Our target is DnaC, a bacterial protein that helps load the replicative helicase onto DNA. The site we are looking at is a beta strand, together with the helices and loops beside it.

Here is the target's sequence: MLELFNLSFIPRAENVVFIGASGVGKTHLSMALGYKAIMNNIKTKFITAADLMLQLSLAYQQGKLKNYMQRVVLAPKLLIIDEIGYLPFGREEANLFFNVIAKRYEKGSTILTSNLPFSQWSKSFADDVTLTAAMLDRLLHHCHVVQISGESYRLKDKKRVGIQPQIES

And here is our starting design, an 87-residue minibinder: HDEKIRLRKFVITDPKGNRKVIFVVTDLDGNELMFILMYYGAEMSDDDVDIAADNLLRDILSGFDYSDEEINDAFAGMLVRYIILPQ

Backbone model:
């Protein structure tokens, strides 16, 4: 799927989610897309979910959340959030994360990587099924979902970087 | 979930045999709720692609807290189109 690397999803504010086990190349593909965007003069930010939550929580406690949202979350045309689901969020963090997704809805493209199937995402968002469903509604409204198999990726170590969920022969 | 949904599935095969599976999820009035694109390589059989894509959509709908009954009903009425792109 070289289609994603033409970057046409970015002006359309479409999202990308890479799903797969840890170590299967999700981060490398998200970084490759990010690098391509930067080479095409697209303002791009890469951050782990854990670092984003720490920075959002700190900004919230300091009364600086609006400034942080404008500067870090809303300014990039492409925001790459790595490792959703690696560490669970508390309720306040889950609400802050929902606001990131909601405020970018139809305004910017977000790439997420996760090792959790979607049915398990509520476990990362304070077991709040309603909040998780609302967040997924915004995230997946126009979304490219790429499921990456660890065996497929490792067997194709020399394969060109692409958005293909299985081994290319 | 109180909303009923309808599914449309498109399986697009490129000249190299790679597949793109698109799901369009609407409400009963035809308003688009989700537009999901999935990618599968040429090495997968057609049956394996369909199984993987349908299972991934079921996982997505479970994340929205649709019940198994609601998901099964949506799949039972799903319209499917297979498209082979010319070289």
């Amino acid at each position: 799927m070289l289609e994603l690397f033409n970057l046409s999803f970015i002006p359309r504010a479409e999202n990308v989610v890479f799903i797969g086990a840890s170590g299967v190349g999700k981060t490398h593909l998200s970084m490759a897309l990010g690098y391509k965007a930067i080479m095409n003069n697209i303002k791009t930010k890469f951050i782990t979910a854990a670092d984003l939550m720490l920075q959002l929580s700190l900004a919230y406690q300091q009364g600086k959340l609006k400034n942080y949202m404008q500067r870090v979350v809303l300014a990039p045309k492409l925001l790459i959030i790595d490792e959703i689901g690696y560490l669970p969020f508390g309720r306040e963090e889950a609400n802050l994360f929902f606001n990131v997704i909601a405020k970018r809805y139809e305004k910017g493209s977000t790439i997420l990587t996760s090792n959790l199937p979607f049915s398990q995402w509520s476990k990362s968002f304070a077991d709040d099924v309603t909040l998780t469903a609302a967040m997924l509604d915004r995230l997946l409204h126009h979304c490219h979902v790429v499921q990456i198999s660890g065996e497929s990726y490792r067997l194709k170590d020399k394969k060109r970087v692409g958005i293909q969920p299985q081994i290319e022969s | 979930h109180d909303e009923k949904i309808r599914l449309r599935k498109f399986v697009i095969t490129d000249p190299k045999g790679n597949r793109k599976v698109i799901f369009v999820v609407t409400d009963l009035d035809g308003n688009e709720l989700m537009f999901i694109l999935m990618y599968y390589g040429a090495e997968m059989s057609d049956d394996d692609v369909d199984i993987a894509a349908d299972n991934l959509l079921r996982d997505i709908l479970s994340g929205f807290d649709y019940s198994d009954e609601e998901i099964n009903d949506a799949f039972a009425g799903m319209l499917v189109r297979y498209i082979i792109l010319p070289q």

The binder lays its third strand along the target's, making backbone hydrogen bonds with target His141, Cys143 and Val145. Alongside, the binder's first helix covers target Phe118, Ser119, Leu136 and Leu140, while binder Lys20 forms a salt bridge with target Glu3.

All structures and outcomes here are computed, with no experiment behind them. We compare each variant with the best design so far, which I call the parent sequence.

Let's begin with p.Phe64Pro. Binder Phe64 sits at the end of the helix, against target Leu136, Asp137 and Leu140. The binder with this mutation is predicted to underperform the parent sequence. It has no reliable bound position, so I can only infer why: proline offers less side chain for packing, and its constrained backbone may distort the helix end.

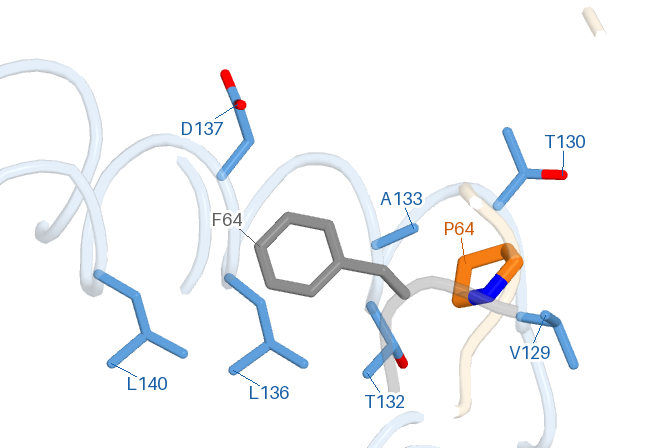
Here is p.Phe64Pro laid onto the parent's pose near target Leu136, Asp137 and Leu140, with the old side chain gray, the new one orange and target residues blue. Each close-up shows one of several predicted models, with close polar atoms joined by dashes; only those that persist from model to model count as bonds in the text.

Next is p.Glu43Trp, in a binder loop where the glutamate has no steady contact with the target. Against the parent sequence, this is predicted to give a far better binder. Yet the tryptophan finds no steady partner either, so the contacts don't explain the gain. We carry Trp43 forward.

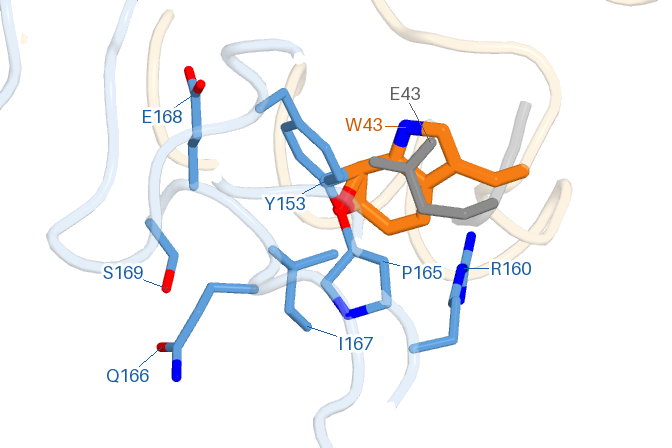
This is p.Glu43Trp, with target Tyr153, Arg160, Pro165 and Ile167.

Now p.Met34His, on the binder's third strand, where methionine rests on target Leu140. Adding this mutation should make binding tighter in the model. Histidine packs against target Asp137 and hydrogen bonds to it and to the backbone of Leu140. Elsewhere, binder Glu32 gains a hydrogen bond to target His142, while binder Ile36 and Phe64 lose touch with target Leu140 and Ala133, respectively. The likely advantage is that histidine can satisfy polar groups that methionine leaves unused. His34 joins the parent sequence.

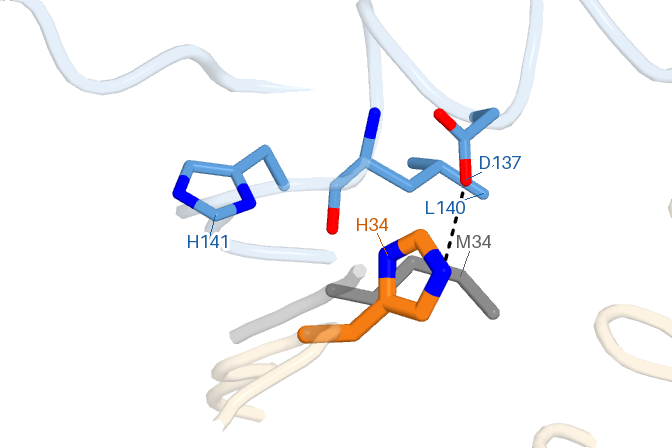
We see p.Met34His beside target Asp137, Leu140 and His141.

On the same strand, p.Ile36Val shortens a side chain that touches target Val145. With this mutation, the binder is predicted to hold the target much less firmly. No convincing bound arrangement emerges. Valine suits strands well and is only a carbon smaller, which suggests that isoleucine's extra reach matters here.

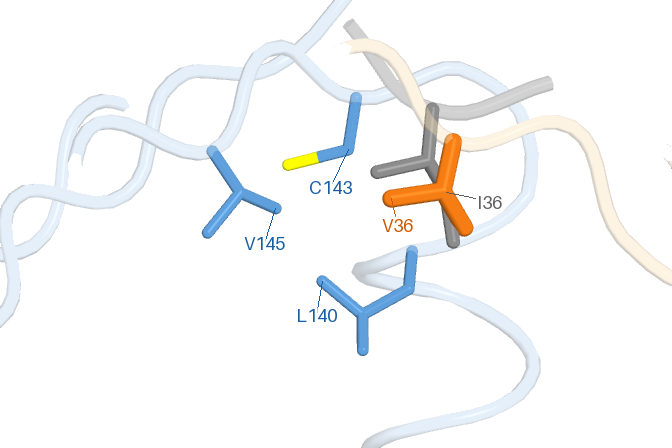
This view shows p.Ile36Val with target Leu140, Cys143 and Val145.

In the helix we have p.Ile60Thr, where isoleucine nestles against target Phe118, Leu140 and Val145. The computed verdict on this variant: strongly destabilizing for binding. The binder can no longer be placed with confidence. Threonine is smaller and carries a hydroxyl, probably a poor match for such greasy neighbors.

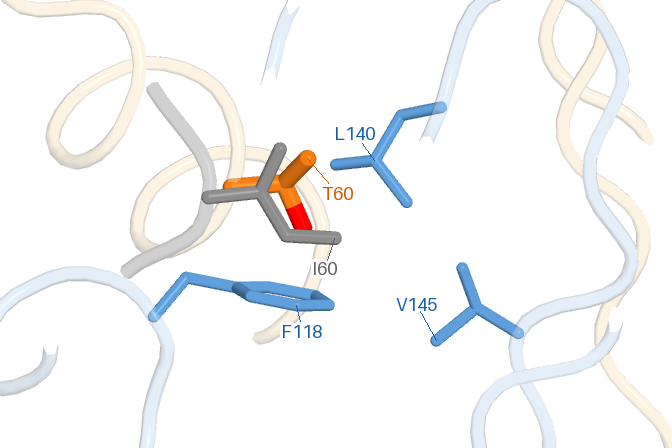
Target Phe118, Leu140 and Val145 are drawn around p.Ile60Thr.

Back on the strand, consider p.Leu37Tyr. The leucine pairs through its backbone with target Cys143 and Val145, and leans on His144. The binder with tyrosine is expected to outbind the parent sequence. Those contacts all remain; meanwhile, binder Ile36 regains target Leu140, and binder Glu32 loses its hydrogen bond to target His142. Perhaps an aromatic ring fits better against His144, though the contacts alone don't settle it. We keep Tyr37, along with His34 and Trp43.

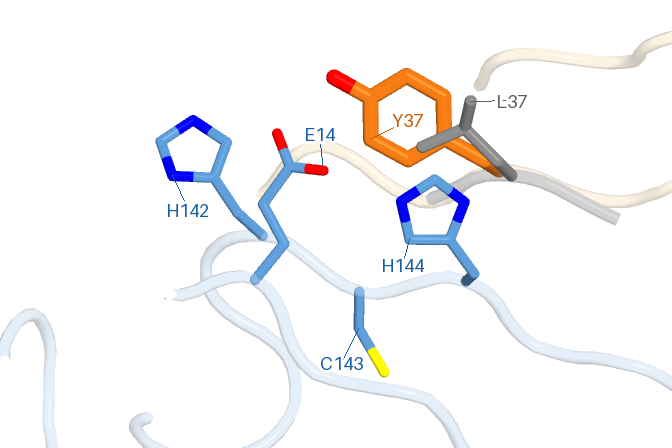
Here p.Leu37Tyr appears with target Glu14, His142, Cys143 and His144.

That brings us to p.Asp59Gly. This aspartate in the binder's helix packs against target Pro117 and Phe118, and hydrogen bonds to the backbone of Phe118 and Ser119 as well as the serine's side chain. Relative to the parent sequence, the prediction is a much poorer binder. There is no dependable pose to inspect, but glycine has no side chain to make those bonds, and it may also loosen the helix.

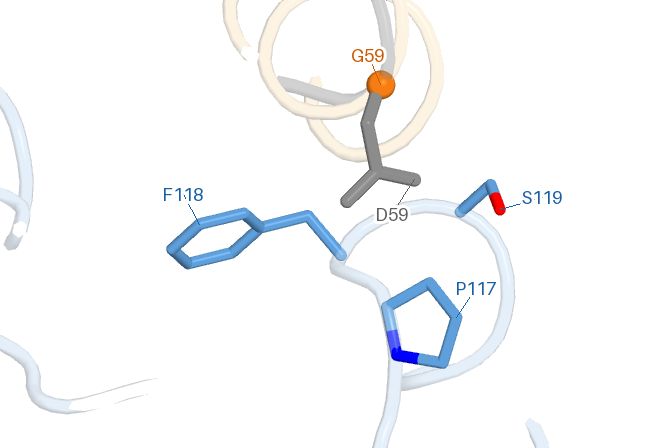
Laid onto the parent's pose, p.Asp59Gly is shown with target Pro117, Phe118 and Ser119.

What about p.Tyr39Met? On the binder's strand, this tyrosine touches target Met1, Glu3 and His144, and hydrogen bonds to that histidine. Adding the mutation is expected to make binding far weaker. Methionine still reaches target Met1 and picks up Leu4, but loses Glu3 and His144. I infer that a flexible, nonpolar chain cannot stand in for the ring and its hydroxyl.

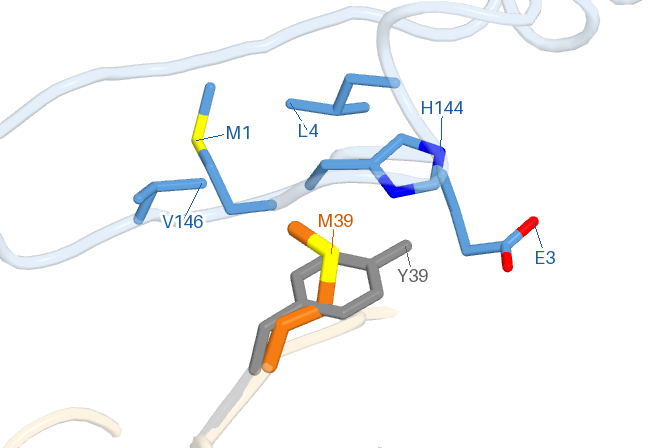
This is p.Tyr39Met among target Met1, Glu3, Leu4 and His144.

With p.Asp59Ile we return to the aspartate that sits on target Pro117 and bonds to Phe118 and Ser119. In the model, this binder holds the target far less firmly. It yields no trustworthy pose. Since isoleucine supplies bulk and still fares badly, as glycine does, the aspartate's hydrogen bonding is probably what counts.

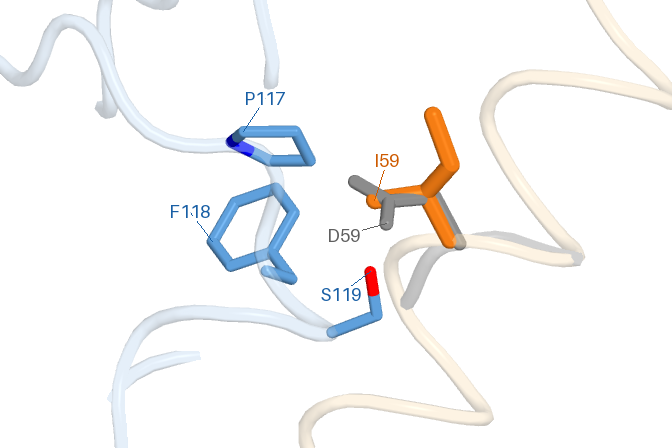
We see p.Asp59Ile superimposed on the parent's pose, beside target Pro117, Phe118 and Ser119.

Now p.Phe64Pro comes up again, in a parent carrying His34, Tyr37 and Trp43. The phenylalanine still touches target Leu136, Asp137 and Leu140. The predicted verdict this time is heavily destabilizing for binding. Again the binder's placement is uncertain, and the mutations gathered since do not appear to offset proline's likely cost in packing and backbone shape.

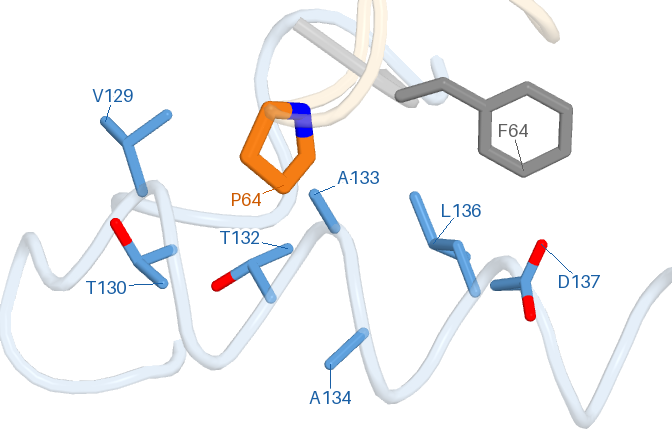
Here p.Phe64Pro is laid onto the current parent's pose, near target Ala133, Leu136 and Asp137.

At the same position, p.Phe64Leu replaces that ring, which lies against target Leu136, Asp137 and Leu140. The binder with leucine is predicted to outbind the parent sequence. Leucine keeps Leu136 and Asp137 but gives up Leu140, as does binder Ile60. The lost contacts hardly explain a gain; possibly a compact, helix-friendly hydrophobic residue settles here more comfortably than either a large ring or proline. Leu64 goes forward.

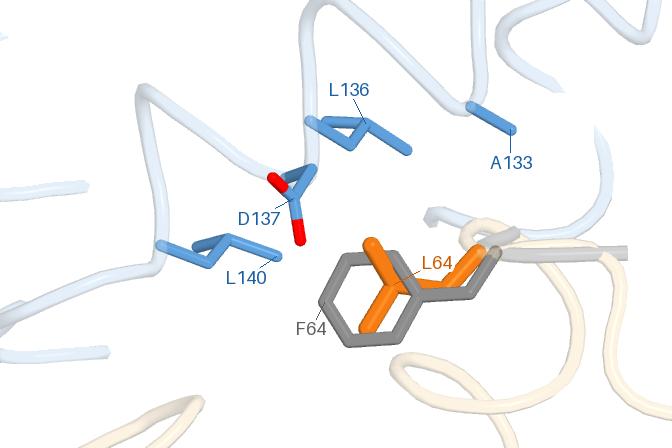
This view shows p.Phe64Leu with target Ala133, Leu136, Asp137 and Leu140.

Toward the other end of the helix is p.Asp48Phe, where the aspartate makes no lasting contact with the target. Against the parent sequence, predicted binding is essentially unchanged. Phenylalanine makes none either, presumably because this position lies outside the interface. We stay with Asp48.

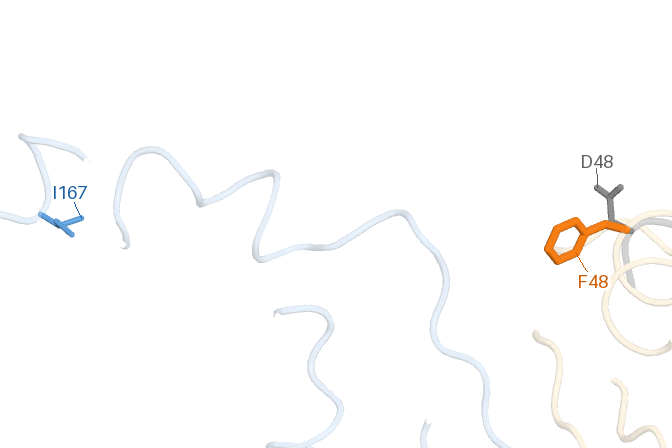
Target Ile167 is drawn with p.Asp48Phe.

Then p.Trp43Glu restores the original loop residue, removing a tryptophan that by now rests on target Pro165. This mutation should make little difference to modelled binding. The glutamate only grazes target Lys159. Notice that undoing a large gain costs almost nothing here: the intervening mutations may have made tryptophan dispensable, although the contacts don't show how. The parent sequence retains Trp43.

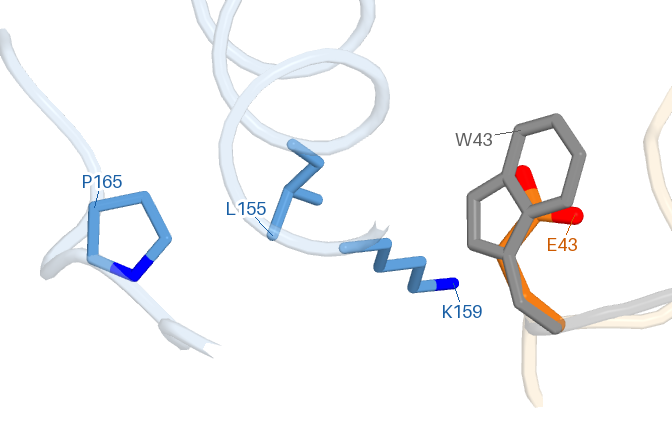
Here is p.Trp43Glu, with target Leu155, Lys159 and Pro165.

Next, p.Ile60Leu changes the helix residue that currently touches target Phe118 and Val145. With leucine, the binder is expected to hold the target about as firmly. It keeps Phe118 and trades Val145 for Leu140. Taken with the threonine variant, this suggests that hydrophobic bulk matters more here than exact branching. Ile60 stays.

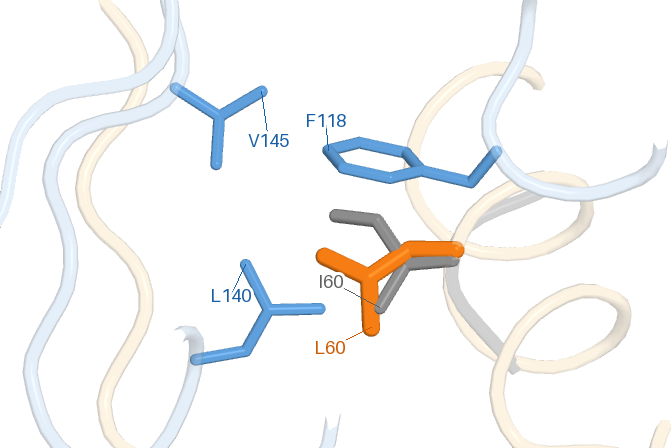
We see p.Ile60Leu among target Phe118, Leu140 and Val145.

On the strand, p.Phe35Tyr adds a hydroxyl to a residue that pairs with the backbone of target His141 and Cys143 and lies against His142. The computed verdict is roughly neutral for binding. Tyrosine makes the same contacts, and its hydroxyl seems to find nothing useful to do, so Phe35 remains.

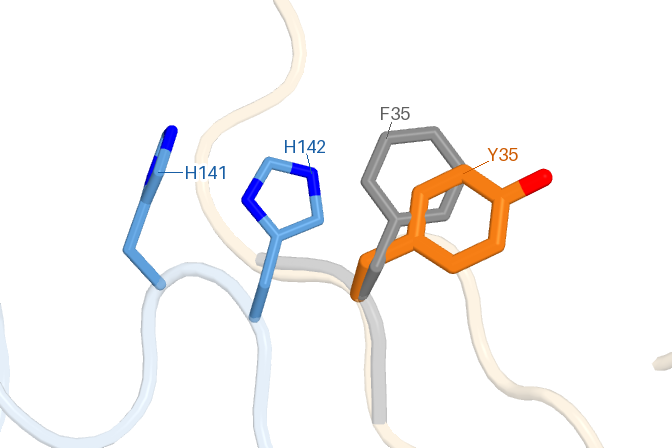
This is p.Phe35Tyr next to target His141 and His142.

In the binder's loop, p.Met44Val replaces a methionine with no consistent target partner. The binder with valine is predicted to roughly match the parent sequence. Valine has no steady partner either, which probably accounts for the indifference, and we keep Met44.

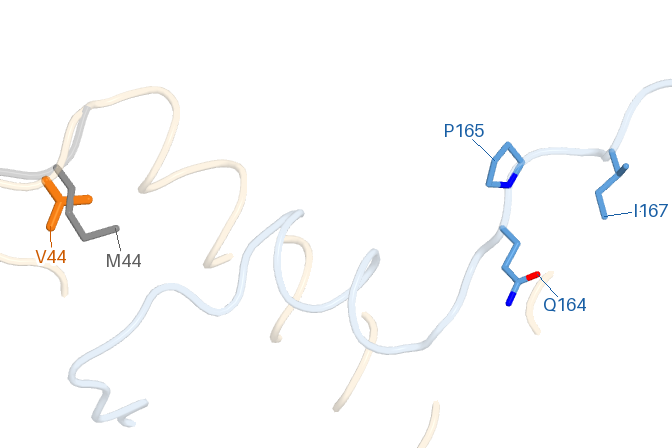
Target Gln164, Pro165 and Ile167 are shown with p.Met44Val.

So the best design in the series is p.Met34His + p.Leu37Tyr + p.Glu43Trp + p.Phe64Leu. It is predicted to bind far better than the start, with a confidently modelled interface.

Here is its sequence: HDEKIRLRKFVITDPKGNRKVIFVVTDLDGNELHFIYMYYGAWMSDDDVDIAADNLLRDILSGLDYSDEEINDAFAGMLVRYIILPQ

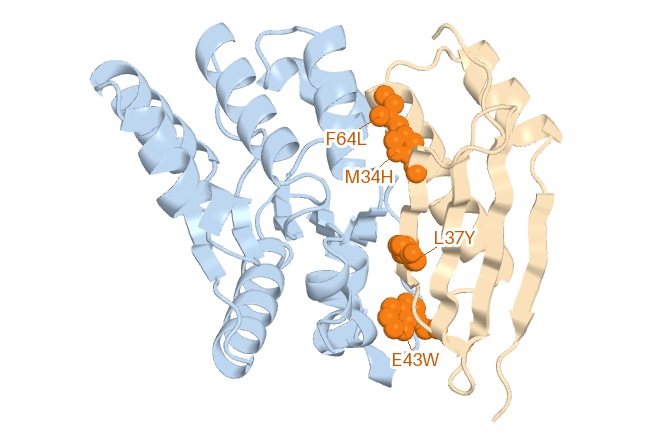
The whole complex shows the target in pale blue and the binder in pale orange, with the side chains changed by p.Met34His + p.Leu37Tyr + p.Glu43Trp + p.Phe64Leu as orange spheres.

What, then, does this target want? The predictions favor a binder strand paired with target His141 through Val145. Along that strand, they favor histidine at binder position 34, facing target Asp137 and the Leu140 backbone; either phenylalanine or tyrosine at 35; isoleucine at 36; and tyrosines at 37 and 39, against target His144.

On the binder's helix, they favor aspartate at 59 to hydrogen bond with target Phe118 and Ser119, isoleucine or leucine at 60 to cover Phe118, and leucine at 64 against target Leu136. Tryptophan at binder position 43 helps in one background and seems optional in another, while the mutations tried at 44 and 48 matter little.

As for what to avoid, the predictions argue against shortening binder Ile36, replacing Tyr39 with methionine, stripping Asp59 of its hydrogen bonds, putting a small polar residue at 60, or ending the helix with proline at 64.